The target was osmotically inducible protein OsmC from Staphylococcus.

Target sequence: MPRFTNNKKEDIIMAVIKTNWNGDIKGFGKVETEHLDAKIAVATKSGGTGEGATPKELLASSAASCYIITLMYAIEARTISVVDVQMDTEIKELENKAFEFIHYPKITLPENADKKDFEEVNRLFEIADRGCTIGKLLKKADVSIRIQGEVNS

Starting minibinder: DHRVAEVERRYQDMIDTARRYAANPEGRDILDRLIEYQARFRQMLQRVADAAAPNGGVLIPDQQERYDFIIFILQEITDDMERELRAFLRRQ

Here is the predicted structure of the unmutated complex.
């Protein structure tokens, strides 16, 4: 079994996020990291142009990417053969001003998959939700997260 | 890491137990799945170790996060298999 030395340093900068804005509410901005380059704008319903990502979209995108990555690890750990993994995520604002995120993961299994494989994948949707660290953080902030998974062949 | 060592001990105990029932088809199926999952987890952990090797085996933050995900999933699967094995043993 491999051994690791956990020498986590006290204050490690994981990323630098650069943000700028040009103009007024109908302007636009940018969010830049080493790996991300996203135009941001105010939504049309809030008086902006709608010609860029909103903060809510960026937040939901973080949750979605964390969930699908966690799901992929769970699939690998269970040695399940999959053909395709796709996912849509919806964001809603509830009447009490809380947010609800709904993940719709869709897993395609090979034509020769059996009933056991289908049952296992359905369990993995819940395991991934429990293991998703961004999702757990959001739940602590009273964000509702629901998983509506689908498995086909 | 004490989490990995504990899970490995639990897993090996399950394999040893299931091996005693290998003549029973259900016991054989449980044993085969335990061995397969154990091999997969060792491969997943080895890939993290391989990625850390250029840095002297020291995990950087992204590698640490992946390592923690692997441990979490390993613990979940160990618990699931333990429940399945116990249910099988009660029927014997």
């Amino acid at each position: 079994m491999p051994r690791f030395t956990n020498n986590k340093k006290e204050d490690i900068i994981m990323a630098v996020i650069k943000t700028n804005w040009n103009g007024d509410i109908k302007g636009f901005g940018k969010v830049e990291t080493e790996h991300l380059d996203a135009k941001i704008a105010v939504a049309t319903k809030s008086g902006g142009t709608g010609e860029g990502a909103t903060p809510k979209e960026l937040l939901a995108s973080s949750a979605a990417s964390c969930y699908i990555i966690t799901l992929m690890y769970a699939i690998e750990a269970r040695t399940i053969s999959v053909v395709d993994v796709q996912m849509d995520t919806e964001i809603k604002e509830l009447e009490n001003k809380a947010f609800e995120f709904i993940h719709y993961p869709k897993i395609t299994l090979p034509e020769n998959a059996d009933k056991k494989d289908f049952e296992e994948v359905n369990r993995l949707f819940e395991i991934a939700d429990r293991g998703c660290t961004i999702g757990k953080l959001l739940k602590k902030a009273d964000v509702s997260i629901r998983i509506q998974g689908e498995v086909n062949s | 890491d004490h989490r990995v060592a504990e899970v490995e001990r639990r897993y090996q105990d399950m394999i040893d137990t299931a091996r005693r029932y290998a003549a029973n088809p259900e016991g054989r199926d449980i044993l085969d799945r335990l061995i397969e999952y154990q091999a997969r987890f060792r491969q997943m952990l080895q890939r993290v170790a391989d990625a850390a090797a250029p840095n002297g085996g020291v995990l950087i933050p992204d590698q640490q996060e992946r390592y923690d995900f692997i441990i979490f999933i390993l613990q979940e699967i160990t618990d699931d298999m333990e429940r399945e094995l116990r249910a099988f043993l009660r029927r014997q």

All structures and binding outcomes described here were computed predictions, not measurements.

The first candidate changed E to R at binder position 36 and was predicted to be beneficial, becoming the current lead. On helix 2, both side chains lay against target T79 and hydrogen-bonded to it. Nearby, binder R40 gained a hydrogen bond to the backbone of target E76, so the benefit may have been indirect.

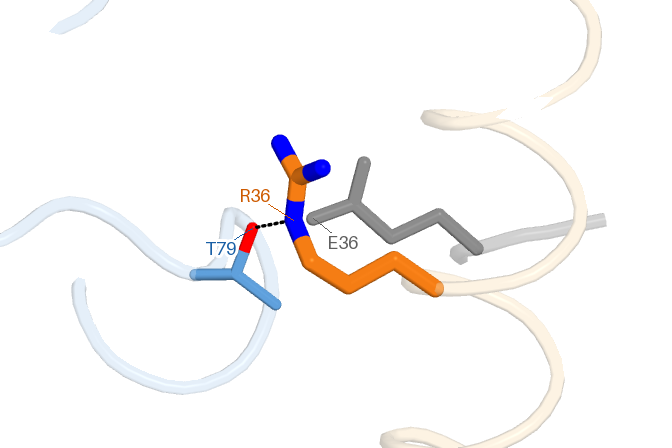
E to R at position 36 beside target T79, with the old side chain gray, the new one orange and target residues blue. The close-ups each come from a single predicted structure, whose polar contacts are dashed; the description keeps to bonds found in a majority of the models.

Next came R to V at position 66 and I to L at position 73, both on helix 3. The pair was predicted to be advantageous and was kept. V66 still met target Y73, and L73 still covered target Y73, A74 and A77. Aliphatic side chains suit such a nonpolar patch, but the unchanged partners did not reveal which change helped.

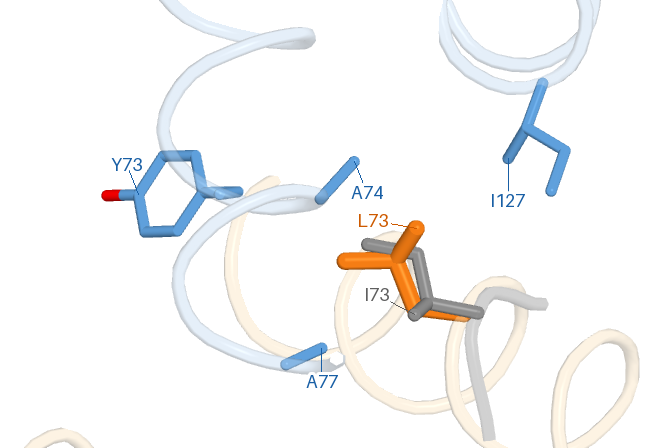
I to L at position 73, with target Y73, A74, A77 and I127.

Combining R to Y at position 40 with R to W at position 83 was predicted to be severely damaging. Binder R40 had rested against target E76, A77 and T79 while bonding to the backbone, whereas R83 had no stable partner. The new complex could not be modelled with confidence. Losing R40 seemed the likelier cause, and neither change was kept.

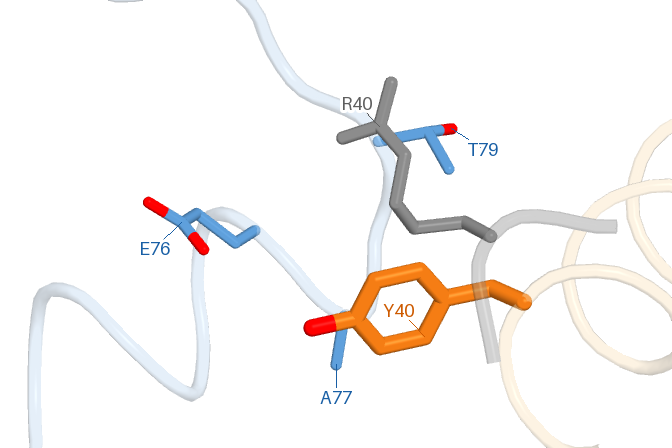
R to Y at position 40, with target E76, A77 and T79.

E to K at position 76 plus E to D at position 84 was predicted to be neutral, so the current lead stood. Binder K76 replaced a salt bridge to target R130 with neighboring positive charges, D84 lost a marginal contact with target K116, and binder P61 left target M14. The tolerance of a charge reversal suggested that the R130 bridge was dispensable.

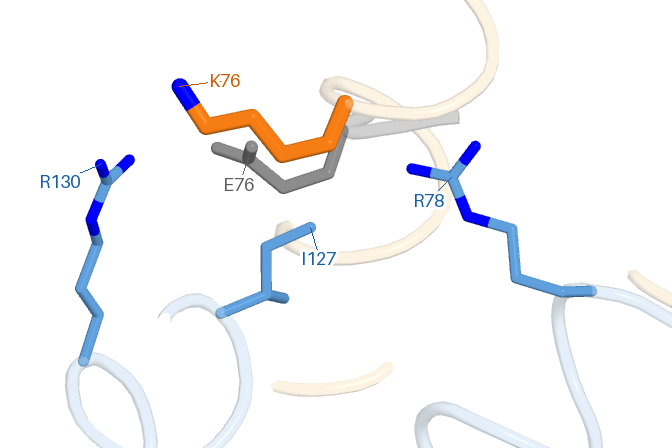
E to K at binder position 76, with target R78, I127 and R130.

A candidate carrying D to H at position 29 and L to V at position 73 was predicted to be deleterious and was dropped. Histidine still touched target K116 but lacked aspartate's salt bridge. The shorter valine reached target A74 while losing Y73 and A77. Either the lost charge pairing or the poorer nonpolar coverage could have been responsible.

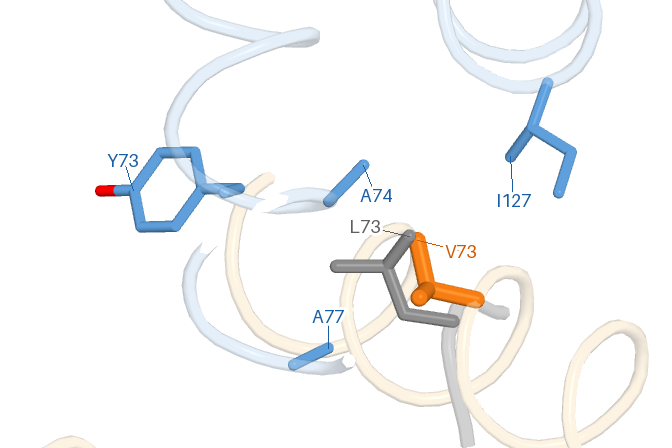
L to V at position 73, with target Y73, A74, A77 and I127.

On its own, F to L at position 69 was predicted to be advantageous, and it joined the current lead. This helix 3 residue kept its contacts with target T70, Y73 and G131, while binder Y37 gained a hydrogen bond to target E120. Perhaps the smaller, more flexible leucine let the helices settle more comfortably against the target.

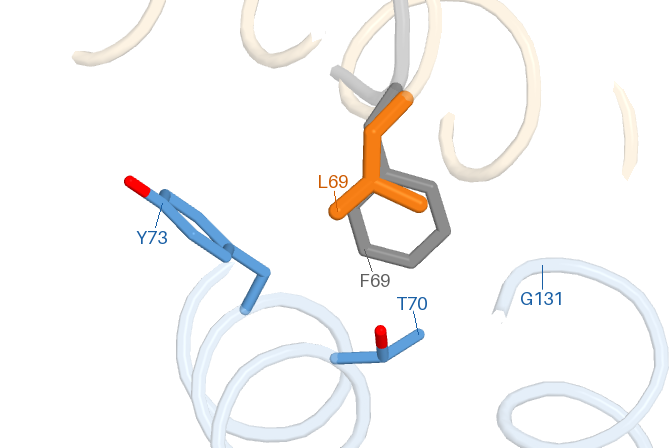
F to L at position 69, with target T70, Y73 and G131.

Changing M to H at position 44 and P to M at position 61 was predicted to be strongly deleterious, and both were discarded. H44 kept target E76 but lost A77, which binder L73 also stopped touching. Early in helix 3, M61 kept target M14 but lost I12. A polar ring may have replaced methionine poorly, and removing proline may have loosened the local backbone.

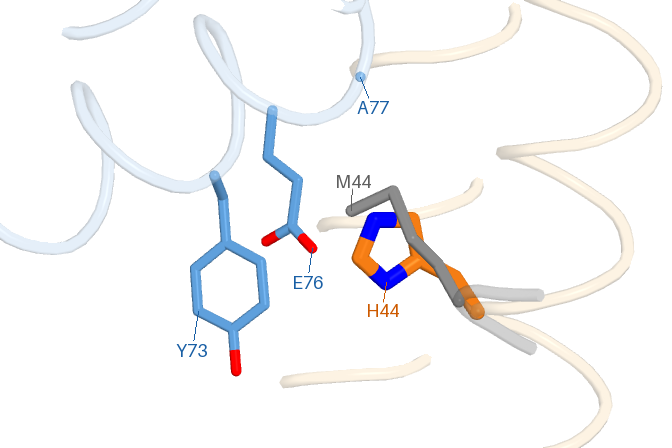
M to H at position 44, with target Y73, E76 and A77.

R to Q at position 83 was predicted to be tolerated, with no gain, and was not adopted. Neither side chain engaged the target consistently. This supported blaming position 40 for the earlier aromatic pair's result, although glutamine said little about the effect of a bulky tryptophan.

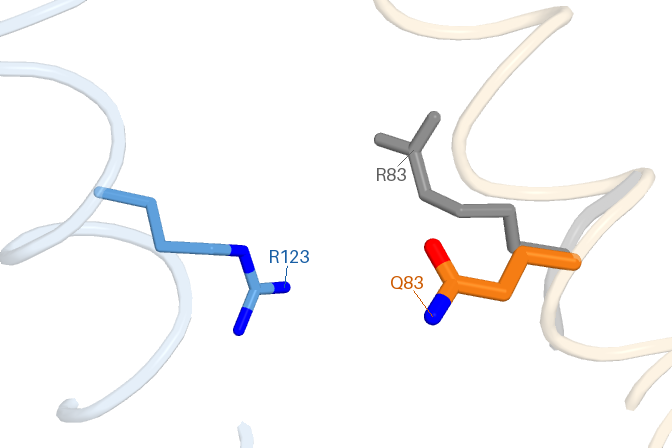
R to Q at position 83, with target R123.

G to Y at position 56, in a loop, was paired with D to Q at position 80, on helix 3. The combination was predicted to be damaging and was set aside. Y56 only grazed target T5. Q80 exchanged a salt bridge with target R78 for a hydrogen bond to E120, while binder Y37 lost its own bond to that glutamate and binder F72 left target I127. Removing the acid beside an arginine was a plausible cost.

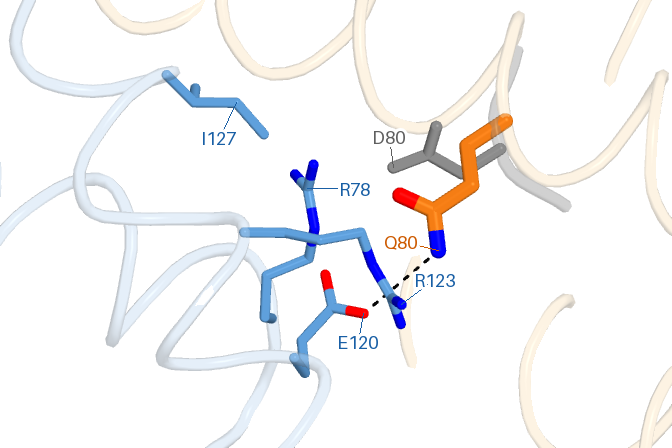
D to Q at position 80, with target R78, E120, R123 and I127.

Together, V to F at position 66 and I to Y at position 77 were predicted to be deleterious, leaving the current lead in place. F66 retained target Y73, and Y77 retained target A77 and R78. However, binder M44 lost target E76 and binder L73 lost target A77, as though the larger rings had propped the surfaces apart.

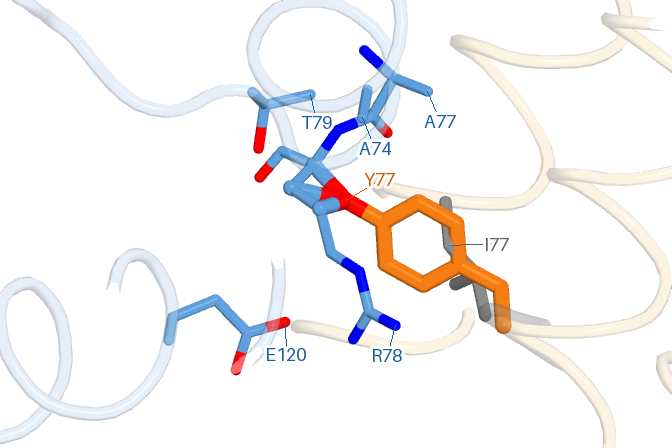
I to Y at position 77, with target A74, A77, R78, T79 and E120.

R to K at position 40 with I to T at position 77 was predicted to be beneficial, and both were carried forward. Lysine traded the backbone hydrogen bond to target E76 for a salt bridge with its side chain. Threonine gave up target A77 but stayed against R78 and added a hydrogen bond that isoleucine's side chain could not make. Either new polar contact may have offset the loss of binder Y37's bond to target E120.

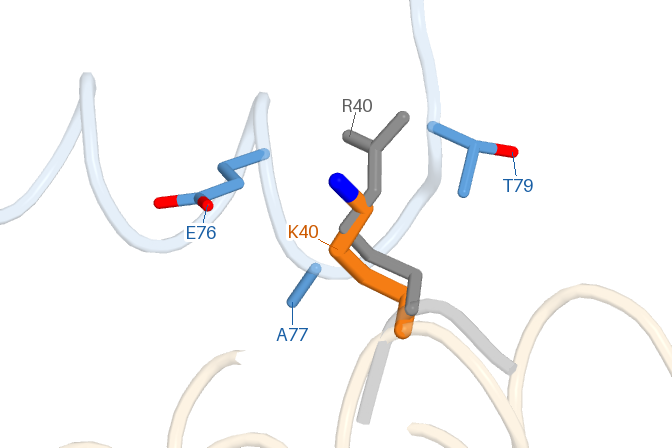
R to K at position 40, with target E76, A77 and T79.

The next candidate, K to R at position 40 with L to N at position 74, was predicted to be advantageous and became the current lead. R40 recovered its backbone bond to target E76 in place of the salt bridge, and position 74 went from brushing target M1 to brushing A77. Binder R33 settled against target K116, while binder E8, R36 and F41 lost packing against target M1, T79 and A77, respectively. These mixed shifts did not clearly explain the gain.

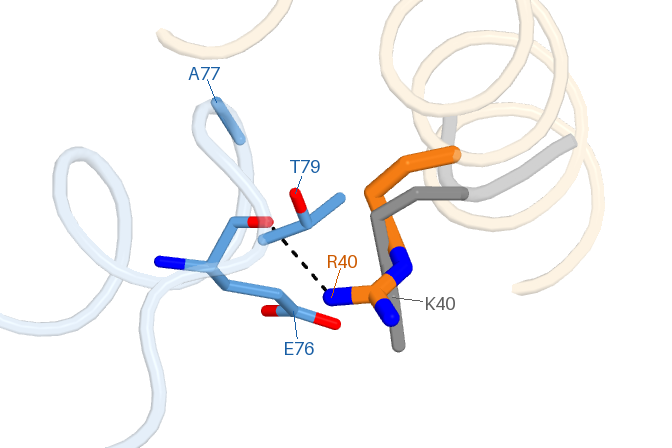
K to R at position 40, with target E76, A77 and T79.

Making R to V at position 47 alongside D to E at position 80 was predicted to be damaging, so neither stayed. E80 preserved aspartate's salt bridges to target R78 and R123. Valine could not replace R47's bridge to target E76, and binder R33 eased away from target K116. The contacts pointed toward position 47, though the longer acid might also have mattered.

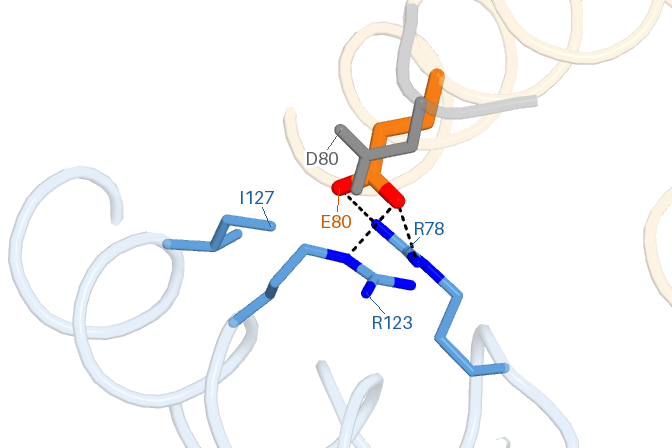
D to E at position 80, with target R78, R123 and I127.

V to P at position 66 and E to N at position 76 were jointly predicted to be deleterious and were not retained. P66 still met target Y73, and N76 stayed against target I127 with a hydrogen bond replacing the R130 salt bridge. Binder R40 lost target A77, while helix 2 picked up target M1 and P2. Since lysine had been tolerated at position 76, helix distortion by proline was a reasonable suspect.

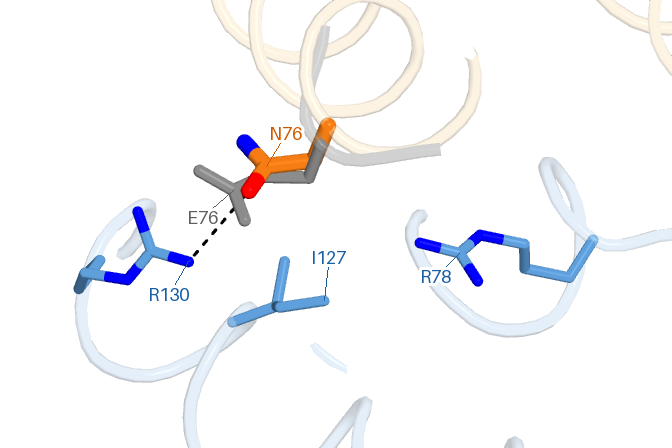
E to N at binder position 76, with target R78, I127 and R130.

Another candidate combined T to E at position 77 with E to Q at position 84. It was predicted to be damaging and was dropped. E77 turned the hydrogen bond with target R78 into a salt bridge, but Q84 lost the bridge that E84 by then made to target K116. Binder R33 also lost its packing there, and helix 2 again touched target M1 and P2. The new contacts apparently did not repay the losses around K116.

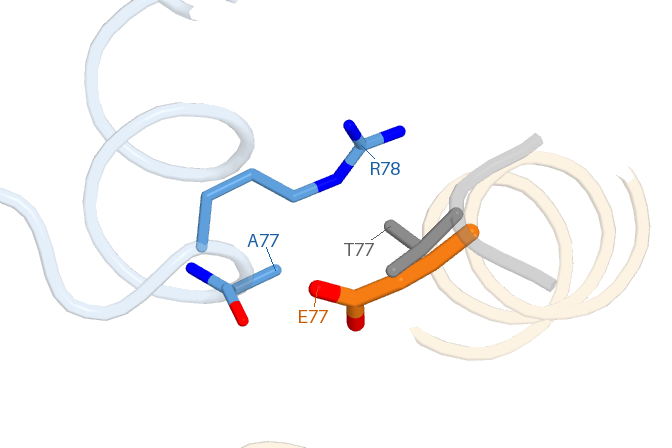
T to E at position 77, with target A77 and R78.

Y to I at position 37 together with F to V at position 72 was predicted to be deleterious, and the current lead remained. Where tyrosine had leaned on target R78, isoleucine only skimmed A77, R78 and T79. Valine lost phenylalanine's hold on target I127, R130 and G131. Binder R40 also lost its backbone bond and its contact with target A77. The smaller side chains probably lacked the necessary reach.

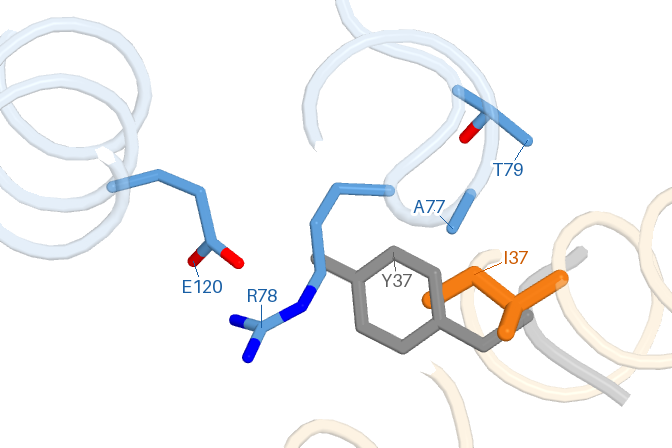
Y to I at position 37, with target A77, R78, T79 and E120.

I to M at position 60 was predicted to be neutral and was not kept. From this loop, methionine reached target I12, whereas isoleucine had no lasting contact. An added touch between loops may have been too flexible to contribute much.

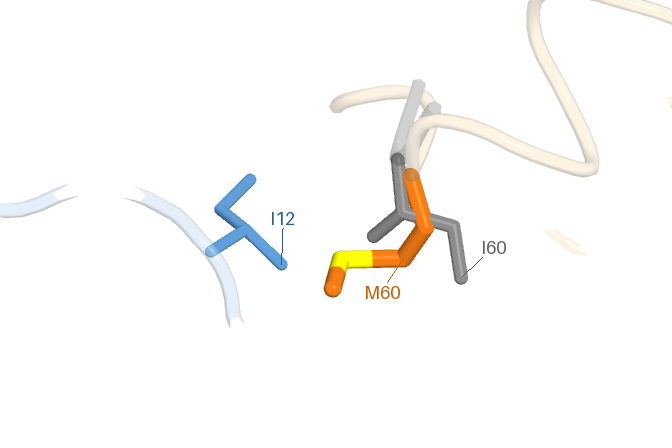
I to M at position 60, with target I12.

The best design overall carried E to R at position 36, R to V at 66, F to L at 69, I to L at 73, L to N at 74 and I to T at 77, with position 40 back at arginine. This set was predicted to be strongly advantageous over the start, and its interface was modelled confidently.

Final sequence: DHRVAEVERRYQDMIDTARRYAANPEGRDILDRLIRYQARFRQMLQRVADAAAPNGGVLIPDQQEVYDLIIFLNQETTDDMERELRAFLRRQ

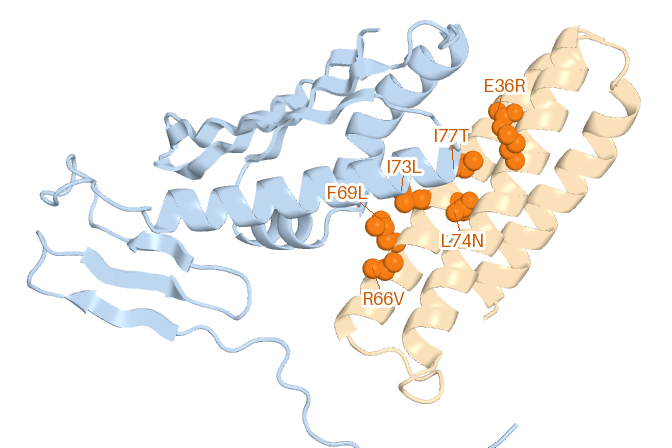
The final complex, with the target pale blue, the binder pale orange and side chains that differ from the start as orange spheres.

Overall, the predictions favored a binder whose helices 2 and 3 covered the target's T70 to A77 stretch with moderately sized nonpolar side chains: M44, V66, L69 and L73. Aromatic rings were favored where reach seemed to matter, with binder Y37 against target R78 and binder F72 across target I127, R130 and G131. Binder P61 covered target I12 and M14.

Around that center, the favored designs placed basic side chains at binder positions 36, 40 and 47, facing target E76 and T79. They offered target R78 a small hydrogen-bonding residue at position 77, and put acids at 80 and 84 to meet target R78, R123 and K116. Binder positions 60, 76 and 83 appeared more forgiving.

The predictions disfavored aromatic bulk at binder positions 40, 66 and 77, histidine at 44, proline at 66, shortened side chains at 37, 72 and 73, and loss of charge at 29, 47, 80 and 84. Those cautions all came from paired changes, so the blame at any single position remained an inference.